The target is the mRNA interferase RelE/StbE from Hyphomicrobiales: MKPITYTPSAVRALTKLQKSMRLAIVEKLGRYAETGAGDVRALTGRPGARLRVGDYRIVFIETDDAIQVHAIGHRRDIYD

The starting binder is a nanobody, numbered sequentially along its chain: QVQLVESGGGSVQAGGSLRLSCAASGNTDSIYSMGWFRQGPGKEREGVASINTRSGSTYYTDSVKGRFTISQDNAKNTIYLQMNSLKPEDTAMYFCAGTKLRYLLTLYGFAYDYWGRGTQVTVSS

In silico complex, binder last:
Amino acid sequence: MKPITYTPSAVRALTKLQKSMRLAIVEKLGRYAETGAGDVRALTGRPGARLRVGDYRIVFIETDDAIQVHAIGHRRDIYD
Amino acid sequence: QVQLVESGGGSVQAGGSLRLSCAASGNTDSIYSMGWFRQGPGKEREGVASINTRSGSTYYTDSVKGRFTISQDNAKNTIYLQMNSLKPEDTAMYFCAGTKLRYLLTLYGFAYDYWGRGTQVTVSS
Repeated sequence: MKPITYTPSAVRALTKLQKSMRLAIVEKLGRYAETGAGDVRALTGRPGARLRVGDYRIVFIETDDAIQVHAIGHRRDIYD
Repeated sequence: QVQLVESGGGSVQAGGSLRLSCAASGNTDSIYSMGWFRQGPGKEREGVASINTRSGSTYYTDSVKGRFTISQDNAKNTIYLQMNSLKPEDTAMYFCAGTKLRYLLTLYGFAYDYWGRGTQVTVSS
């Protein structure tokens, strides 16, 4: 299973969330890393992907060695 | 509903070894990952080692690789941290943590639900 790392901005976004949503995001990222399962779409016209969890979008870069989470935002913040 | 109790801390000279234990009690069937965190004087808490108790997978912070080993005894609901070649910078309060998340192997404290009270490790030169 690839390790999941978070940029400092992603950590700040996660710590501002209600605990239940933060844990849901972390679990769904972990499931994707372990199994490949999840609502994941490649980003259009740039490297990376996004995972949908409820009304939140998690933007990440996946390499052979790791998954690095770059951003977490509510859909009202125009990530979609 | 889950209690975590650390033990095995103490004082040791640089180069020495200590073995920490963390016993989990209560509704432990729901815990899928556990880990060790530490907080030195004037520092932020940092992850040291984690283990997925179902798969046995482990993950370590770079500064302890080759010196520290996390392990488990599933029959006792206990994890261990074997700390060898101790250095003064390893001085910290060491905390055991646990989570119900199935797909977790991380050193990020925000992912952990249950925390022990900590055990002090002091390494003198």

Every structure and change in binding here is a computer prediction, not a laboratory measurement.

We begin in the binder's CDR3 with Ala111 to Met. The alanine only grazes the target's Leu23 and Val26. Our model estimates that this substitution diminishes binding. It cannot place the variant reliably, so we can only suspect that methionine is too long for the space beside the target helix. We keep the starting design as the parent sequence.

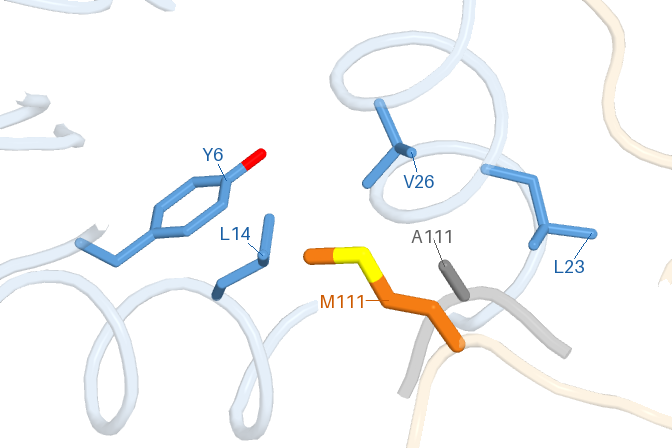
Ala111 (gray) to Met (orange), with target Tyr6, Leu14, Leu23 and Val26 in blue. Only one of the repeated predictions is pictured each time, with dashes for its possible hydrogen bonds; the text counts only contacts that most of the models share.

Next is Tyr103 to Glu, also in CDR3, where the ring lies against the target's helical Gly30, Arg31 and Glu34. The predicted effect: strongly unfavorable for binding. No dependable pose emerges, but glutamate plausibly gives up a broad packing surface while bringing a negative charge toward the target's Glu34.

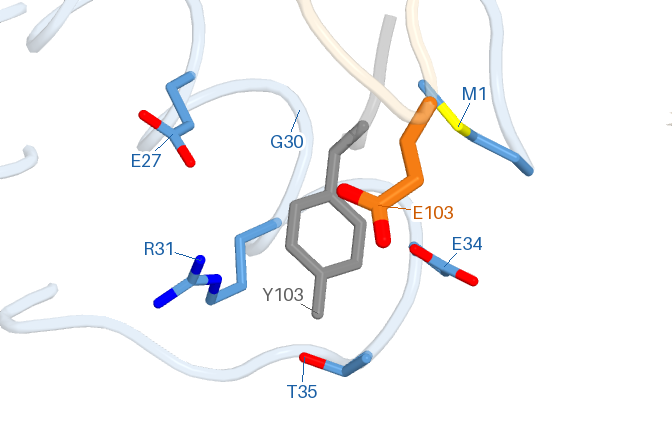
Tyr103 to Glu, with target Glu27, Gly30, Arg31 and Glu34.

Further along CDR3, take Tyr108 to Ile. This tyrosine contacts the target's Thr5, Tyr6 and Val11 and hydrogen-bonds to the backbone of that Tyr6. Carrying isoleucine, the binder is essentially unchanged in predicted binding, and the parent sequence stays. Isoleucine retains only the packing against target Tyr6, and binder Leu101 and Phe110 lose some contacts. New ones may compensate: binder Asn52, Tyr59 and Leu105 reach target Met1, Thr5 and Pro3, respectively.

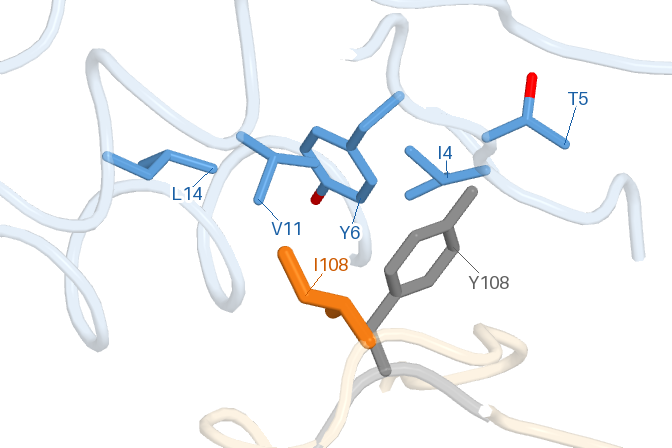
Tyr108 to Ile, with target Thr5, Tyr6 and Val11.

Let's talk about Tyr103 to Leu, which replaces the ring over the target's Gly30, Arg31 and Glu34 with a branched hydrocarbon. It is predicted to hurt binding. The pose is uncertain, but since leucine is uncharged, the loss suggests that the tyrosine itself matters.

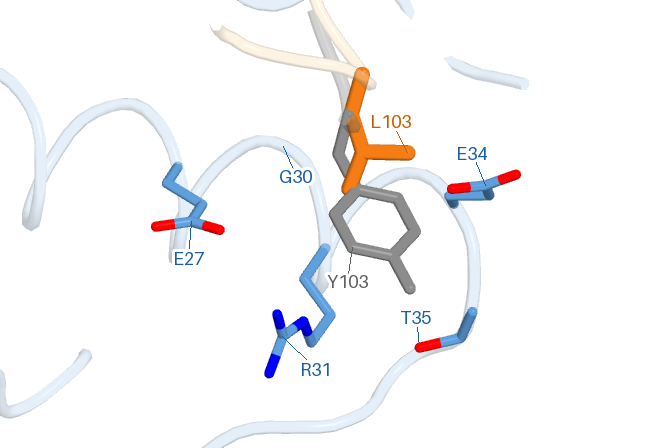
Tyr103 to Leu, with target Gly30, Arg31 and Glu34.

Now pair Tyr103 to Leu with Tyr108 to Gln, removing one ring from the target's helix around Gly30 and another from its strand at Thr5 and Tyr6. Once both are in place, the binder is expected to hold the target more loosely. There is no trustworthy structure to inspect, and because the leucine is unfavorable alone, we cannot assign glutamine a share.

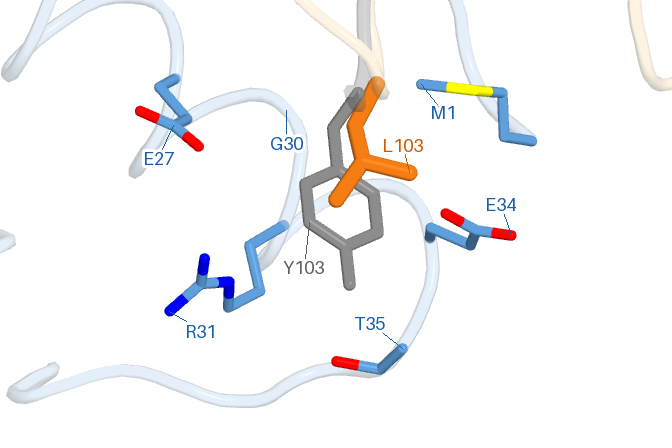
Tyr103 to Leu in the paired variant, with target Met1, Gly30, Arg31 and Glu34.

Another variant combines Ser55 to Arg in CDR2 with Leu101 to Val in CDR3. The serine has no lasting partner, while the leucine rests on the target's Leu23, Val26 and Glu27. Versus the parent sequence, this variant is predicted to bind far better. The smaller valine keeps the same neighbors, Arg55 forms a salt bridge with target Glu34, and binder Arg102 gains one with target Glu27. Charge pairing along the helix could help, as could a better-seated CDR3, but this variant cannot separate them. Both substitutions enter the parent sequence.

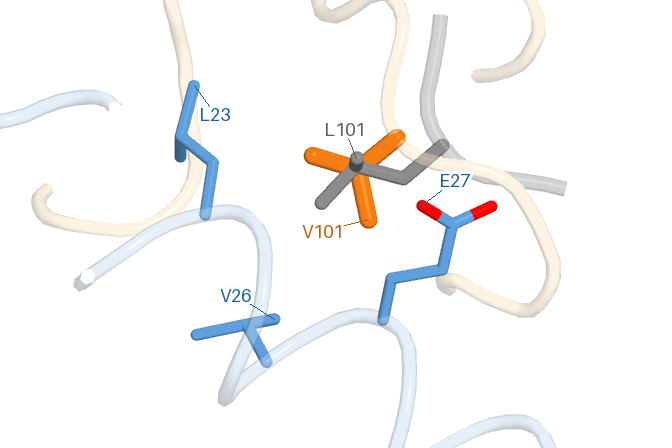
Leu101 to Val, with target Leu23, Val26 and Glu27.

From there, consider Tyr108 to Trp with Phe110 to Val. Tyr108 lies along the target's strand, and Phe110, also in CDR3, nestles among target Tyr6, Val11, Leu14, Arg22 and Val26. Our model estimates that the pair sharply diminishes binding, and it settles on no reliable pose. Valine may underfill the largely hydrophobic site, tryptophan may crowd the strand, or both.

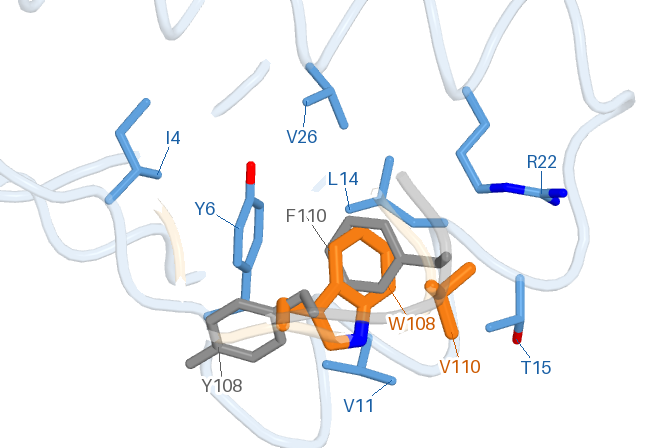
Tyr108 to Trp and Phe110 to Val, with target Tyr6, Val11, Leu14, Arg22 and Val26.

Here is Tyr108 to Gln alone, replacing the ring that meets target Thr5, Tyr6 and Val11. The computed effect: unfavorable for binding. Like isoleucine, glutamine packs only against target Tyr6 and loses the backbone hydrogen bond, while binder Asn52 and Leu105 find contacts near the target's N-terminus. Isoleucine's tolerance, though in an earlier parent sequence, suggests that hydrophobic surface matters more here than that bond.

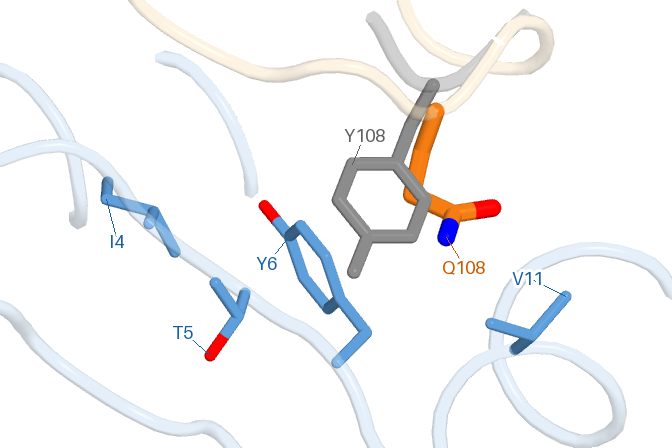
Tyr108 to Gln, with target Ile4, Thr5, Tyr6 and Val11.

We return to Tyr103 to Leu in the current parent sequence, where the ring still covers target Gly30, Arg31 and Glu34. Carrying leucine, the binder is severely impaired in predicted binding. Of those partners only Glu34 remains, and binder Arg102 loses its salt bridge to target Glu27. Glycine leaves a shallow patch on a helix, which a flat ring probably covers better than a branched chain can.

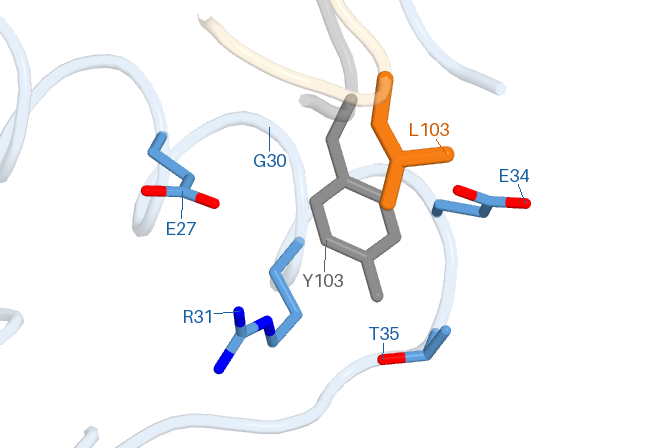
Tyr103 to Leu, with target Glu27, Gly30, Arg31 and Glu34.

Let's talk about Tyr103 to Gly, which removes the side chain from that same target patch altogether. In the model, it hurts binding badly. Glycine only skims the surface, binder Val101 leaves target Leu23, and the Arg102 salt bridge breaks again. Binder Leu104 picks up target Val26, apparently to little avail. The tyrosine may therefore also hold its loop neighbors in position.

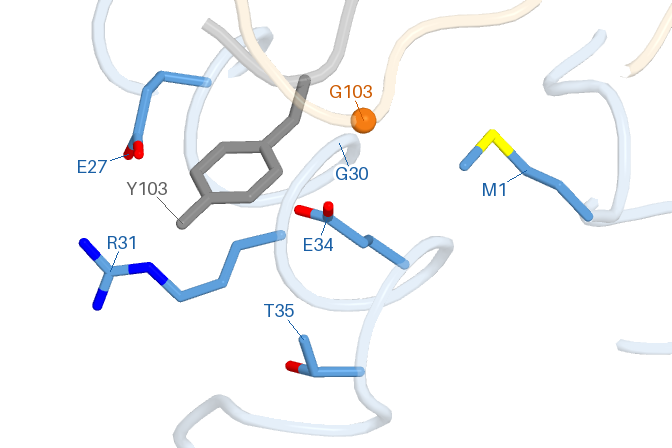
Tyr103 to Gly, with target Met1, Glu27, Gly30, Arg31 and Glu34.

Next door in CDR3 is Leu104 to Val. The leucine makes only glancing contact with target Val26. Once valine is in place, the binder is predicted to hold the target more tightly. Valine's own contact is just as faint, while binder Leu105 gains target Met1 and binder Val101 loses target Val26. These contacts don't readily explain the gain, though a beta-branched residue might steady the loop. Val104 joins the parent sequence.

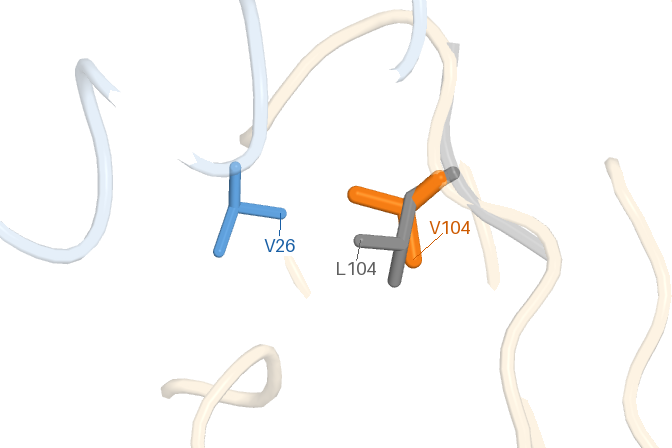
Leu104 to Val, with target Val26.

Back in CDR2, Arg55 to Asn replaces the residue that forms a salt bridge with target Glu34. Versus the parent sequence, the variant is expected to bind about equally well. Asparagine finds no stable partner, so the bridge seems dispensable. That hints that Val101 drives the earlier gain, although it is never tested alone. Arg55 stays.

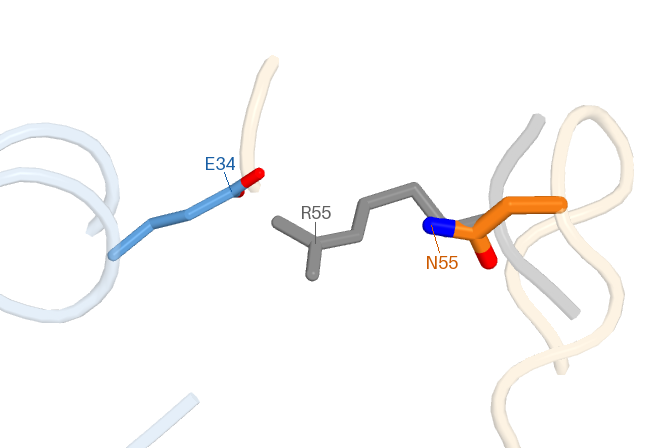
Arg55 to Asn, with target Glu34.

Now take Arg102 to Tyr together with Val104 to Leu, both in CDR3. The arginine at this stage leans against target Glu27, and the valine brushes target Val26. Our model estimates that the pair greatly diminishes binding. Tyrosine hardly reaches Glu27 and leucine stays peripheral, although binder Val101 regains target Val26. Losing a positive charge beside a glutamate may be costly, but the variant also undoes a favorable substitution, so we cannot blame tyrosine alone.

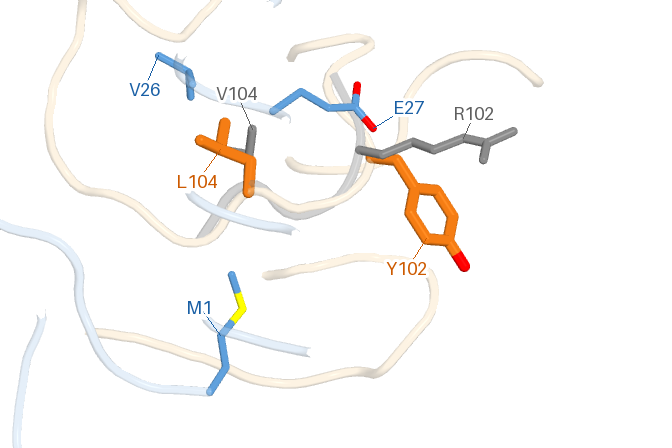
Arg102 to Tyr and Val104 to Leu, with target Met1, Val26 and Glu27.

Phe110 to Trp enlarges the ring that sits among target Tyr6, Val11, Leu14, Arg22 and Val26. The predicted effect: strongly unfavorable for binding. Yet tryptophan keeps all those partners, preserves the hydrogen bond from its backbone to target Arg22, and adds target Thr15. Meanwhile binder Tyr108 loses target Val11, so the larger ring may be crowding its neighbor. Touching more residues need not mean fitting better.

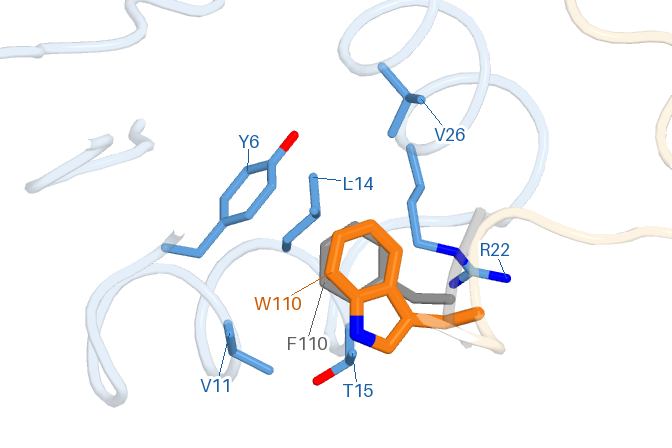
Phe110 to Trp, with target Tyr6, Val11, Leu14, Thr15, Arg22 and Val26.

Then comes Phe110 to Trp with Asp113 to Phe, changing both the ring in that hydrophobic site and the CDR3 aspartate that forms a salt bridge with target Lys19. Carrying both, the binder is heavily impaired in modelled binding. Its placement is too uncertain to read contacts from, and tryptophan alone could account for the loss, so the role of Phe113 is unresolved.

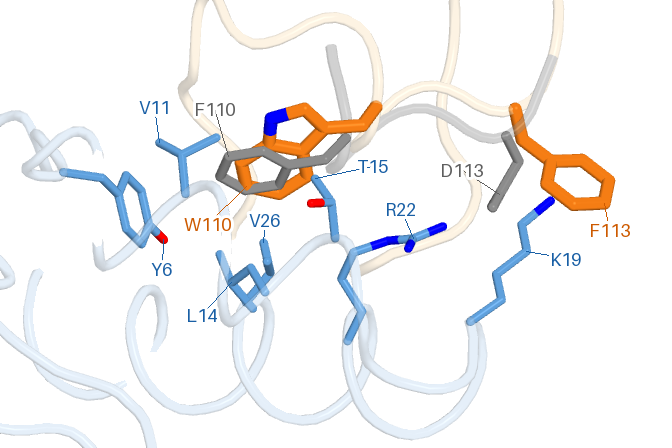
Phe110 to Trp and Asp113 to Phe, with target Tyr6, Leu14, Lys19 and Arg22.

Let's talk about Asp113 to Glu, which lengthens the acidic side chain paired with target Lys19 by one carbon. It is predicted to help binding. The salt bridge is no longer seen, and glutamate instead lies against target Leu23. Its extra methylene may supply packing worth more than an exposed ion pair. We keep this substitution.

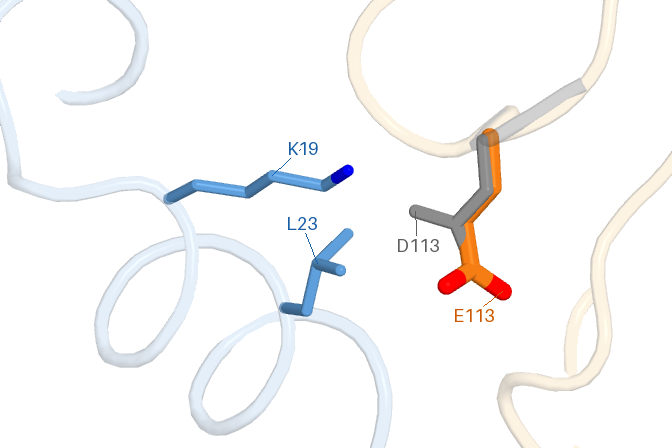
Asp113 to Glu, with target Lys19 and Leu23.

The best design overall thus carries Ser55 to Arg, Leu101 to Val, Leu104 to Val and Asp113 to Glu. Its interface is modelled with confidence, and it is predicted to bind far better than the starting nanobody.

Here is its sequence: QVQLVESGGGSVQAGGSLRLSCAASGNTDSIYSMGWFRQGPGKEREGVASINTRRGSTYYTDSVKGRFTISQDNAKNTIYLQMNSLKPEDTAMYFCAGTKVRYVLTLYGFAYEYWGRGTQVTVSS

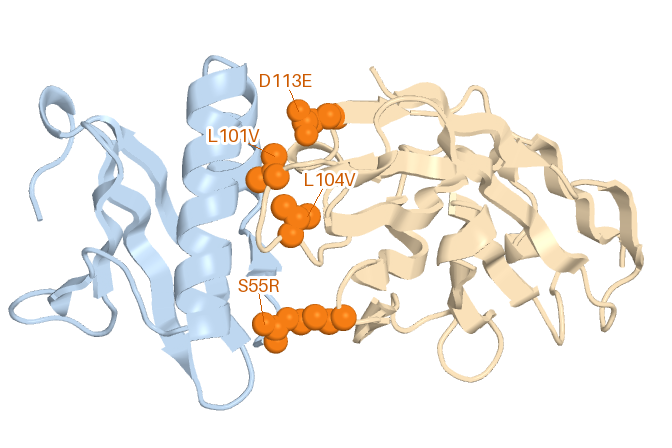
The whole final complex, with the target pale blue, the binder pale orange and the side chains that differ from the start as orange spheres.

So what does this target want? The predictions favor an interface carried by CDR3, with Tyr103 covering the target helix around Gly30 and Phe110 filling the site between target Tyr6, Val11, Leu14 and Val26. Binder position 108, beside the target's strand, seems to need hydrophobic surface, with isoleucine tolerated in place of tyrosine and glutamine disfavored.

Around these anchors, the predictions favor compact binder residues: valine at 104, alanine at 111 and, less certainly, valine at 101. They prefer glutamate to aspartate at 113, next to target Leu23. Binder Arg102 is probably worth keeping near target Glu27, whereas the salt bridge from position 55 appears optional. They argue against trading the ring at 103 for an acidic, aliphatic or absent side chain, and against extra bulk such as tryptophan at 110 or methionine at 111.